Q: What is the starting design, and how does it sit on its target?

The target is the bacterial acyl carrier protein AcpXL: MAQQVEPQVLALLERYNPKKIEVTRETALGDDLNIDSVAAMDVVMEIEDMFEIDVPINQVADLRTVGDLVDLVRRQVEKD

The starting design is an 80-residue minibinder: QEEEEEEEEEEEEEEEEEEEENETLEELERRMQRLWRRRKRVRKKYRENPSEHLERRLARVTRRTARVFDRYKRRKRANQ

Co-folded model of the target and the binder:
């Protein structure tokens, strides 16, 4: 069940939102939140801990927006 | 014994860095996935028994994984 995925991902992303911009599903991880590849690795690692899942790194390569990340996490949670 | 394994892994990482310049997209993807798994293993060891050595090791594998990840994205785009 992917019940609490979106709120938890959004809460995690607040640590990466020092400018306190409004975060929506269309918010760009790189362009809007300045999450580079190293930071993205950290975010995914924290997500793997939070949801006890394994995230395929090649799917991370396709992520552009917060919505993409939420959807990826939901898919991995549902497969576990 | 674990020290020997870590030294062997460090030597392998140096050799892999040199190979990156000649890799095909499929080889690059395989290396990206291998580094991602290595990162997960090092992270698990660090969480179970934190140390400065494991912290530095985790930082190195994270940076290398991110660099390979960025290269994979660029090469994938170029092959489209």
């Amino acid at each position: 069940m992917a019940q609490q995925v979106e709120p938890q991902v959004l809460a995690l992303l607040e640590r990466y939102n020092p400018k306190k911009i409004e975060v929506t599903r269309e918010t760009a991880l790189g362009d809007d939140l300045n999450i580079d590849s190293v930071a993205a690795m950290d975010v995914v690692m924290e997500i793997e801990d939070m949801f006890e899942i394994d995230v395929p790194i090649n799917q991370v390569a396709d992520l552009r927006t917060v919505g993409d990340l939420v959807d990826l996490v939901r898919r991995q949670v549902e497969k576990d | 014994q674990e020290e020997e394994e870590e030294e062997e892994e460090e030597e392998e990482e140096e050799e892999e860095e040199e190979e990156e310049e000649n890799e095909t997209l499929e080889e690059l993807e395989r290396r990206m996935q291998r580094l991602w798994r290595r990162r997960k293993r090092v992270r698990k060891k660090y969480r179970e028994n934190p140390s400065e050595h494991l912290e530095r090791r985790l930082a190195r594998v994270t940076r290398r994984t991110a660099r390979v990840f960025d290269r994979y994205k660029r090469r994938k785009r170029a092959n489209q």

A: The binder's second and third helices lie across a hydrophobic patch that includes the target's Met41, Val44, Met45 and Ile57. Binder Trp36 and Phe69 rest on the patch, while lysines and arginines reach the target's nearby Asp42, Glu48, Asp49, Asp54 and Asp62. All structures here, and all verdicts on binding, are computed rather than measured. Each design is compared with the baseline, the best design so far.

Q: Binder Arg43, in helix 2, leans on the target's Met45. Is Arg43 to Lys a predicted upgrade or downgrade?

A: A predicted upgrade, and it becomes the baseline. Lysine keeps the Met45 contact and adds a salt bridge to the target's Asp42. The shorter side chain may place its charge better in this setting.

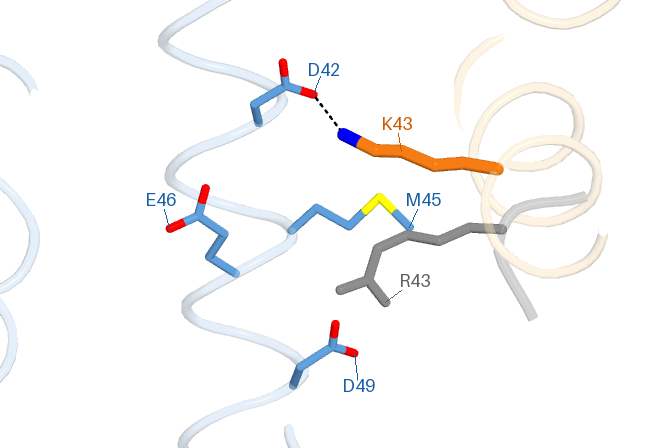
Arg43 to Lys near target Asp42, Met45, Glu46 and Asp49, with the old side chain gray, the new one orange and target residues blue. Dashes in these pictures mark polar contacts in a single prediction; the discussion ignores those that don't recur across predictions.

Q: Binder Lys45, also in helix 2, has no lasting contact with the target. Is Lys45 to Arg expected to bind worse than the baseline?

A: No, it is predicted to be equivalent, so lysine stays. Arginine keeps the charge and finds no partner either.

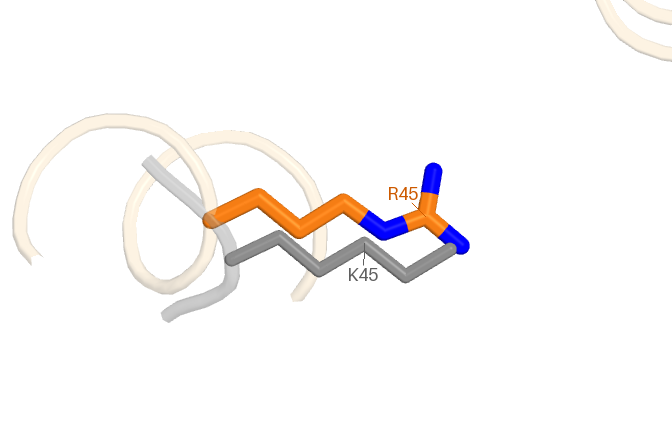
Lys45 to Arg, with no target residue close enough to draw.

Q: Binder Phe69, in helix 3, nestles among the target's Ser37, Ile57, Val60 and Ala61. With Phe69 to Thr, does the modelled binder become less sticky?

A: Yes, less sticky in the prediction. Threonine makes no stable contact, and binder Glu29 and Met32 also lose touch with the target's Asn58. A small polar side chain probably cannot fill the space the ring occupied.

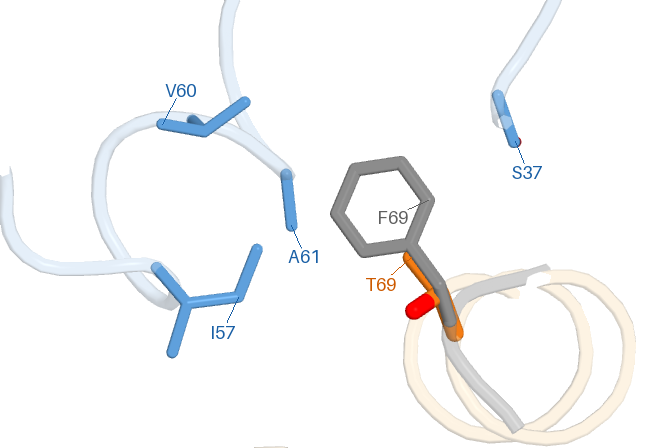
Phe69 to Thr near target Ser37, Ile57, Val60 and Ala61.

Q: Binder Glu13 lies in helix 1, off the interface. What is the expected outcome of Glu13 to Ala?

A: Likely comparable to the baseline. Alanine is also out of contact, and removing this remote negative charge seems to matter little.

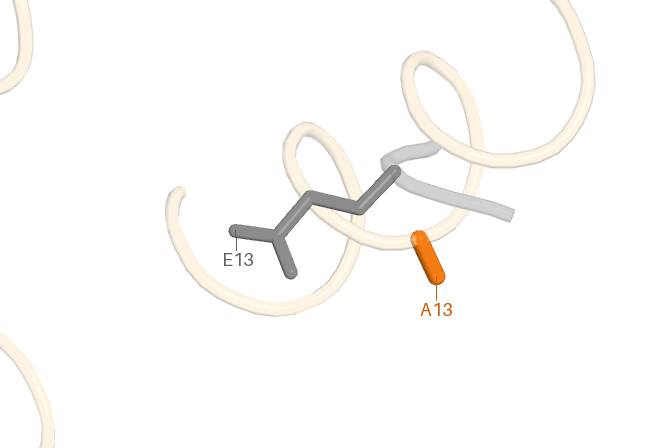
Glu13 to Ala, with no target residue within drawing range.

Q: Binder Lys43 touches the target's Asp42 and Met45, and binder Arg47 pairs with its Asp49. Are Lys43 to Gln and Arg47 to Gln together predicted to be beneficial, detrimental or neutral?

A: Detrimental, by the prediction. Gln43 still meets Met45, but the salt bridges vanish and Gln47 holds nothing. Giving up charge pairing without adding hydrophobic contact may explain it, though the pair cannot show which mutation is responsible.

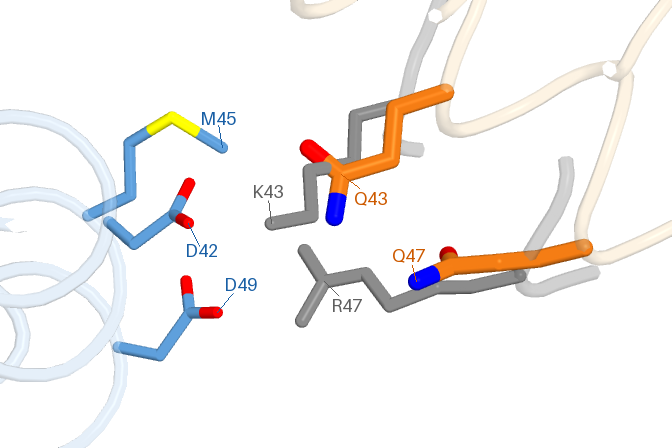
Lys43 to Gln and Arg47 to Gln near target Asp42, Met45 and Asp49.

Q: In the baseline, binder Lys73 of helix 3 hydrogen-bonds to the target's Ser37 and rests against its Ala61. Is Lys73 to Arg a computed upgrade or downgrade?

A: Neither; it is computed as a sideways move. Arginine keeps the Ala61 contact and drops the hydrogen bond, which suggests that bond contributes little.

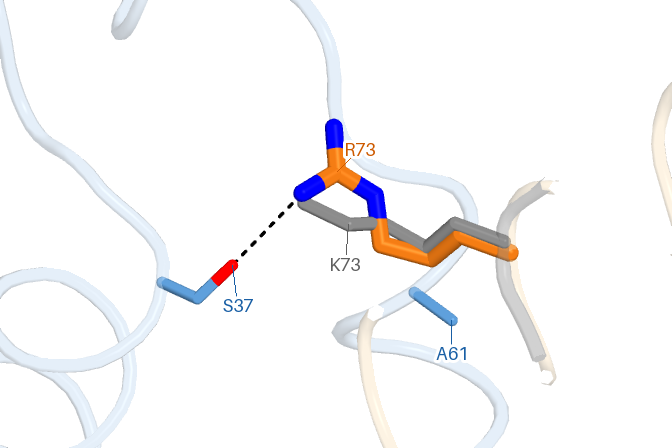
Lys73 to Arg beside target Ser37 and Ala61.

Q: Binder Lys40, in helix 2, lies along the target's Met45 and forms a salt bridge with its Glu48. Is Lys40 to Met predicted to bind worse?

A: Yes, far worse in the prediction. Methionine only grazes the target's Glu48 and Asp54, although binder Arg39 gains contact with Met45. Methionine resembles lysine in shape but is uncharged, so the positive tip probably matters beside these acids.

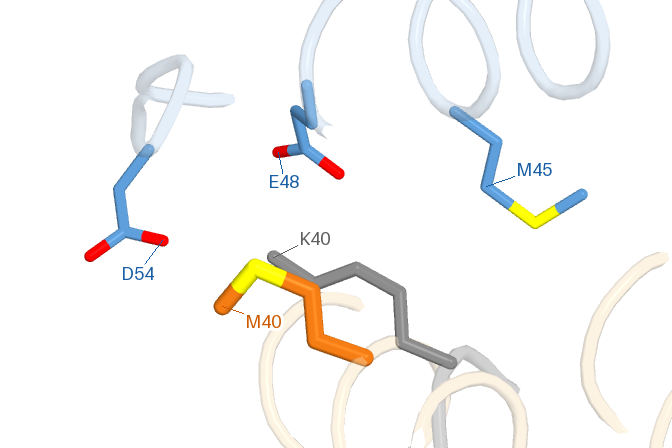
Lys40 to Met near target Met45, Glu48 and Asp54.

Q: With Lys40 to Leu, replacing that same partner of the target's Met45 and Glu48, is the binder expected to become less sticky?

A: Yes, it is predicted to be less sticky. Leucine hardly reaches Glu48, and the interface rearranges. Binder Arg39 leaves the target's Asp42 and joins binder Lys43 in pairing with Glu48. Binder Trp36 hydrogen-bonds to the target's Val55 backbone, while binder Glu29 and Met32 lose its Asn58. The new contacts apparently cannot replace a charge at position 40.

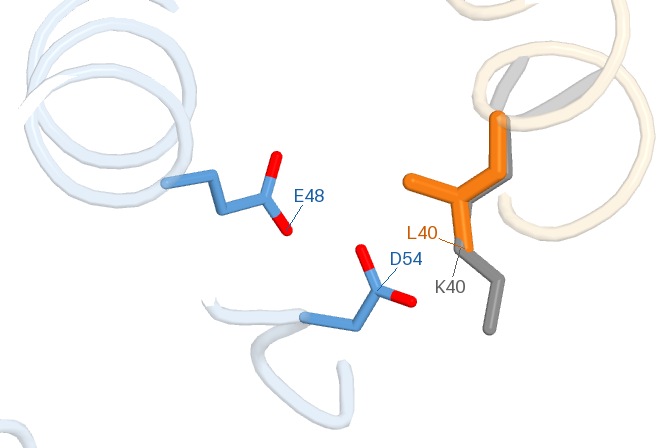
Lys40 to Leu near target Glu48 and Asp54, with the old binder laid onto the new pose.

Q: In helix 3, binder Thr65 touches the target's Met41, and binder Lys76 pairs with its Asp62. What outcome is expected from Thr65 to Pro with Lys76 to Ile?

A: Likely comparable to the baseline, so neither is kept. Pro65 still touches Met41, and Ile76 meets the target's Ala61 in place of the salt bridge. Binder Arg39 gains Met41, while binder Met32 and Phe69 lose the target's Asn58 and Ile57, respectively. Gains and losses may cancel, though proline normally strains a helix.

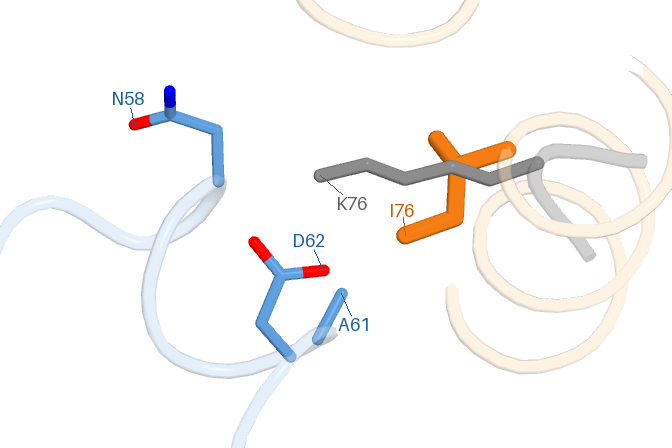
Lys76 to Ile near target Asn58, Ala61 and Asp62.

Q: Binder Arg47 forms a salt bridge with the target's Asp49. Which predicted label fits Arg47 to Ile: beneficial, detrimental or neutral?

A: Neutral, as predicted. Isoleucine makes no lasting contact, and other contacts shift: binder Arg39 and Lys44 gain the target's Met41 and Met45, while binder Phe69 loses its Ile57. The Asp49 bridge looks dispensable. That hints that position 43 mattered in the glutamine pair, although isoleucine is an imperfect stand-in for glutamine.

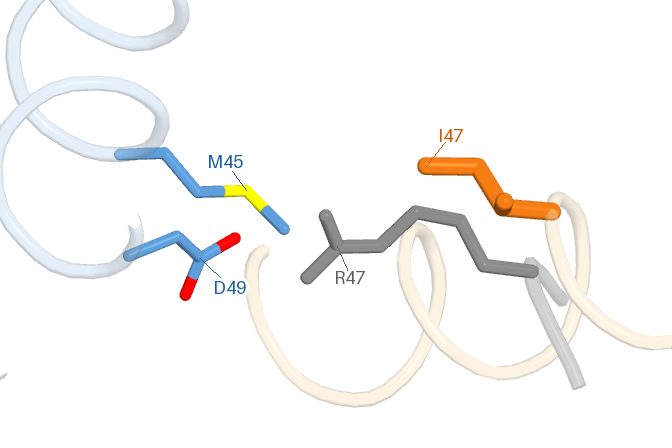
Arg47 to Ile near target Met45 and Asp49.

Q: Binder Thr65 sits against the target's Met41. Is Thr65 to Tyr a predicted upgrade or downgrade?

A: A predicted downgrade. Tyrosine touches both Met41 and the target's Ile57, and binder Arg39 also gains Met41, so the contacts do not explain the loss. The ring may be too bulky where compact threonine and proline are accommodated.

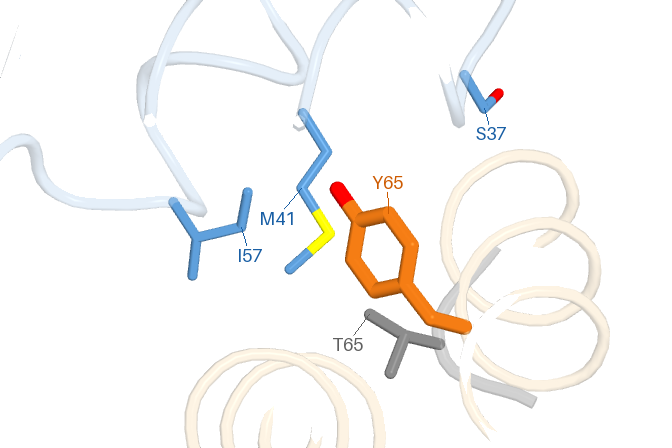
Thr65 to Tyr near target Ser37, Met41 and Ile57.

Q: Binder Arg39 and Lys43, a helical turn apart, both pair with the target's Asp42, and Lys43 also touches its Met45. Is Arg39 to Phe with Lys43 to Val expected to bind worse?

A: No, it is predicted to bind better, and this design becomes the baseline. Phe39 lies across the target's Met41 and Met45, and Val43 keeps the Met45 contact. Flexible, nonpolar methionines suit aromatic and aliphatic neighbours, so covering them plausibly outweighs the lost Asp42 salt bridges. The credit belongs to the pair, since neither mutation appears alone.

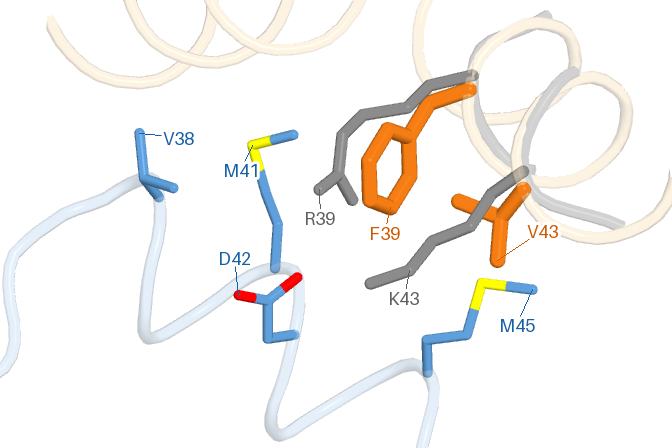
Arg39 to Phe and Lys43 to Val near target Val38, Met41, Asp42 and Met45.

Q: In helix 3, binder Thr62 touches the target's Val38, and binder Ala66 just brushes its Ser37, Val38 and Met41. With Thr62 to Lys and Ala66 to Asp, does the modelled binder become less sticky?

A: Yes, far less sticky in the prediction. Lys62 still meets Val38, while Asp66 only skims Ser37. A carboxylate may be costly so close to nonpolar residues on an acidic target, but either mutation could contribute.

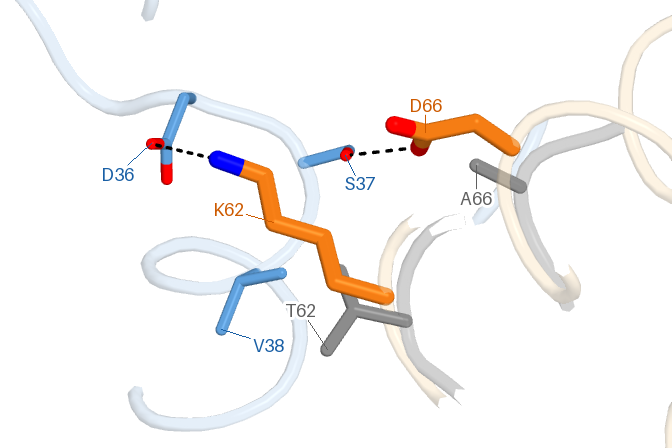
Thr62 to Lys and Ala66 to Asp near target Asp36, Ser37 and Val38, with the old binder laid onto the new pose.

Q: Binder Lys44, in helix 2, rests on the target's Met45. What is the expected outcome of Lys44 to Arg?

A: Likely comparable to the baseline, so lysine stays. Arginine keeps Met45 and adds a salt bridge to the target's Asp49. As with binder position 47, pairing with this acid seems worth little, perhaps because water competes at the rim.

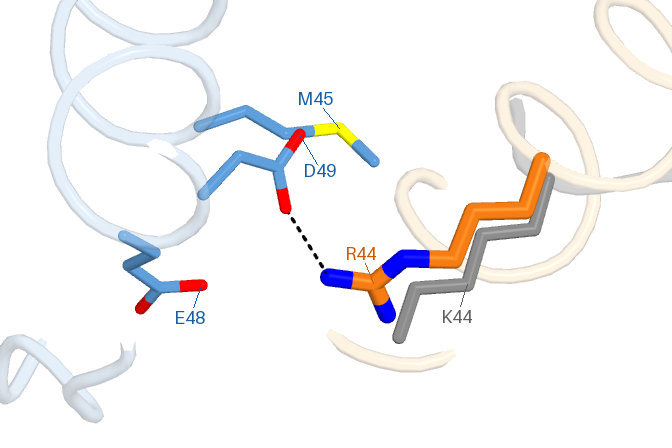
Lys44 to Arg near target Met45, Glu48 and Asp49.

Q: Binder Arg30, in helix 2, and Ser51, in a loop, have no persistent target contacts. Are Arg30 to Ala and Ser51 to Gly together predicted to be beneficial, detrimental or neutral?

A: Neutral, in the prediction. Neither replacement engages the target, which probably explains it. Binder Trp36 loses contact with the target's Met45 at no evident cost.

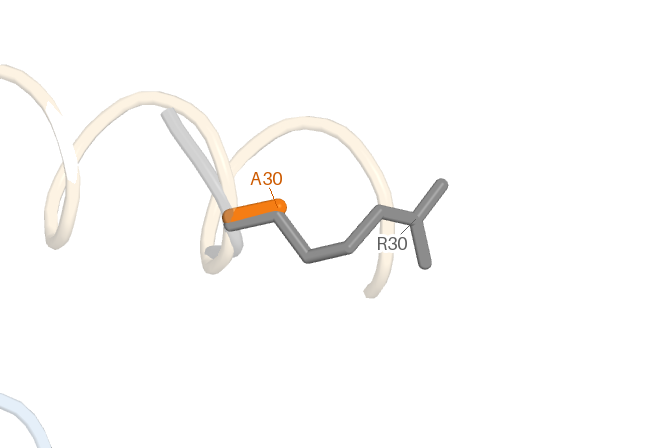
Arg30 to Ala, with no target residue near enough to show.

Q: Toward the end of helix 3, binder Lys73 touches the target's Ala61, while binder Arg77 has no regular partner. Is Lys73 to Trp with Arg77 to Tyr a computed upgrade or downgrade?

A: A large computed downgrade. Trp73 touches Ala61 and hydrogen-bonds to its backbone, and Tyr77 touches and hydrogen-bonds to the target's Asp62. However, binder Phe69 loses the target's Ile57, and binder Tyr72 loses its Asn58. The rings may pry the helix from its seat, and the pair also removes positive charge near an acid. Their separate effects are unknown.

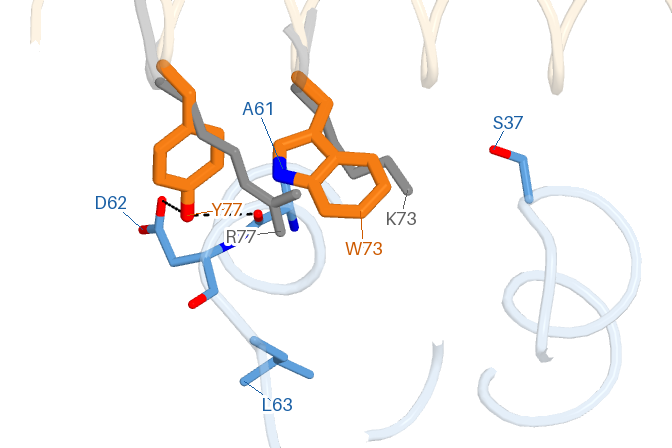
Lys73 to Trp and Arg77 to Tyr near target Ser37, Ala61, Asp62 and Leu63.

Q: Binder Trp36, in helix 2, spans the target's Met41, Val44, Met45 and Ile57. Is Trp36 to Val predicted to bind worse?

A: Yes, it is predicted to be worse. Valine reaches only Ile57, and binder Glu29 loses its hydrogen bond to the target's Asn58. Valine is hydrophobic but probably too small to cover this patch.

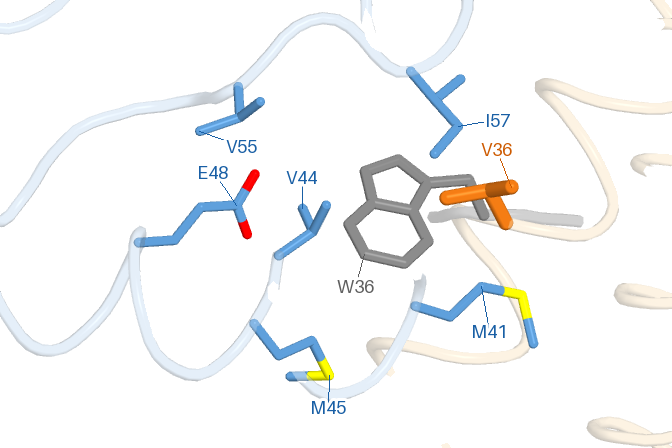
Trp36 to Val near target Met41, Val44, Met45 and Ile57.

Q: Binder Val43 sits against the target's Met45. With Val43 to Phe, is the binder expected to become less sticky?

A: Yes, less sticky by the prediction. Phenylalanine touches the same methionine and gains no other partner, so the contacts give no clear reason. A rigid ring may fit less well than compact valine or flexible lysine.

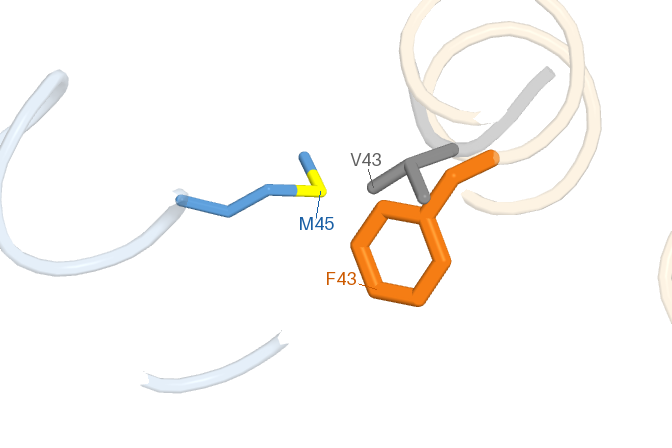
Val43 to Phe beside target Met45.

Q: Binder Phe39 covers the target's Met41 and Met45, while binder Arg71, in helix 3, stays off the target. What outcome is expected from Phe39 to Tyr with Arg71 to Lys?

A: Likely comparable, so the baseline stands. Tyr39 keeps the methionine contacts and hydrogen-bonds to the target's Asp42, and Lys71 remains out of contact. This suggests that the ring does the work and the hydroxyl adds little.

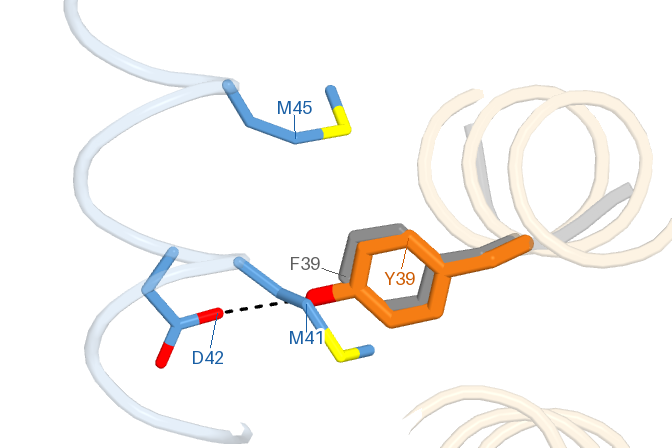
Phe39 to Tyr near target Met41, Asp42 and Met45.

Q: Which design is best overall?

A: The one with Phe39 and Val43 in place of the starting arginines. It is predicted to bind far better than the starting design, and its interface is modelled with confidence.

Its sequence is: QEEEEEEEEEEEEEEEEEEEENETLEELERRMQRLWRRFKRVVKKYRENPSEHLERRLARVTRRTARVFDRYKRRKRANQ

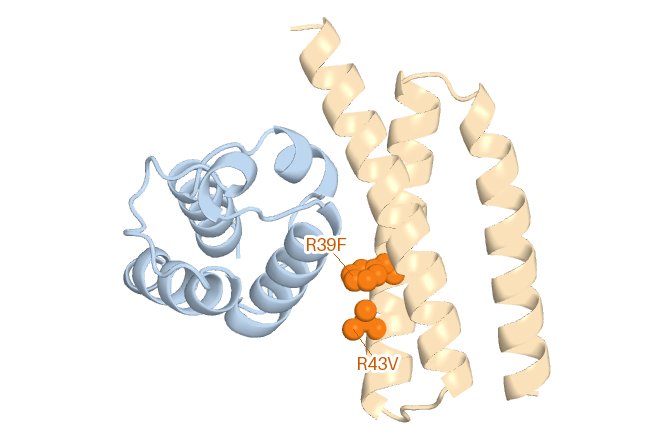
The whole final complex, with the target pale blue, the binder pale orange and the side chains that differ from the start as orange spheres.

Q: What does this target want from a binder?

A: The predictions favor large aromatic side chains over its hydrophobic patch. Binder Trp36 covers the target's Met41, Val44, Met45 and Ile57, and binder Phe69 covers its Ile57, Val60 and Ala61. Shrinking either is predicted to weaken binding. Phenylalanine or tyrosine at binder position 39, together with valine at 43, extends that cover over the methionines.

The predictions also favor a positive charge at binder position 40, where lysine meets the target's Glu48 and Asp54. Salt bridges to the target's Asp49 look optional, and those to its Asp42 can be traded for hydrophobic contact. Binder position 73 accepts lysine or arginine.

They argue against a hydrophobic replacement at binder position 40, bulky rings at 43 or 65, and the combinations of Lys62 with Asp66 and Trp73 with Tyr77. Extra contacts alone do not make a design better, and the mutations away from the interface leave predicted binding about the same.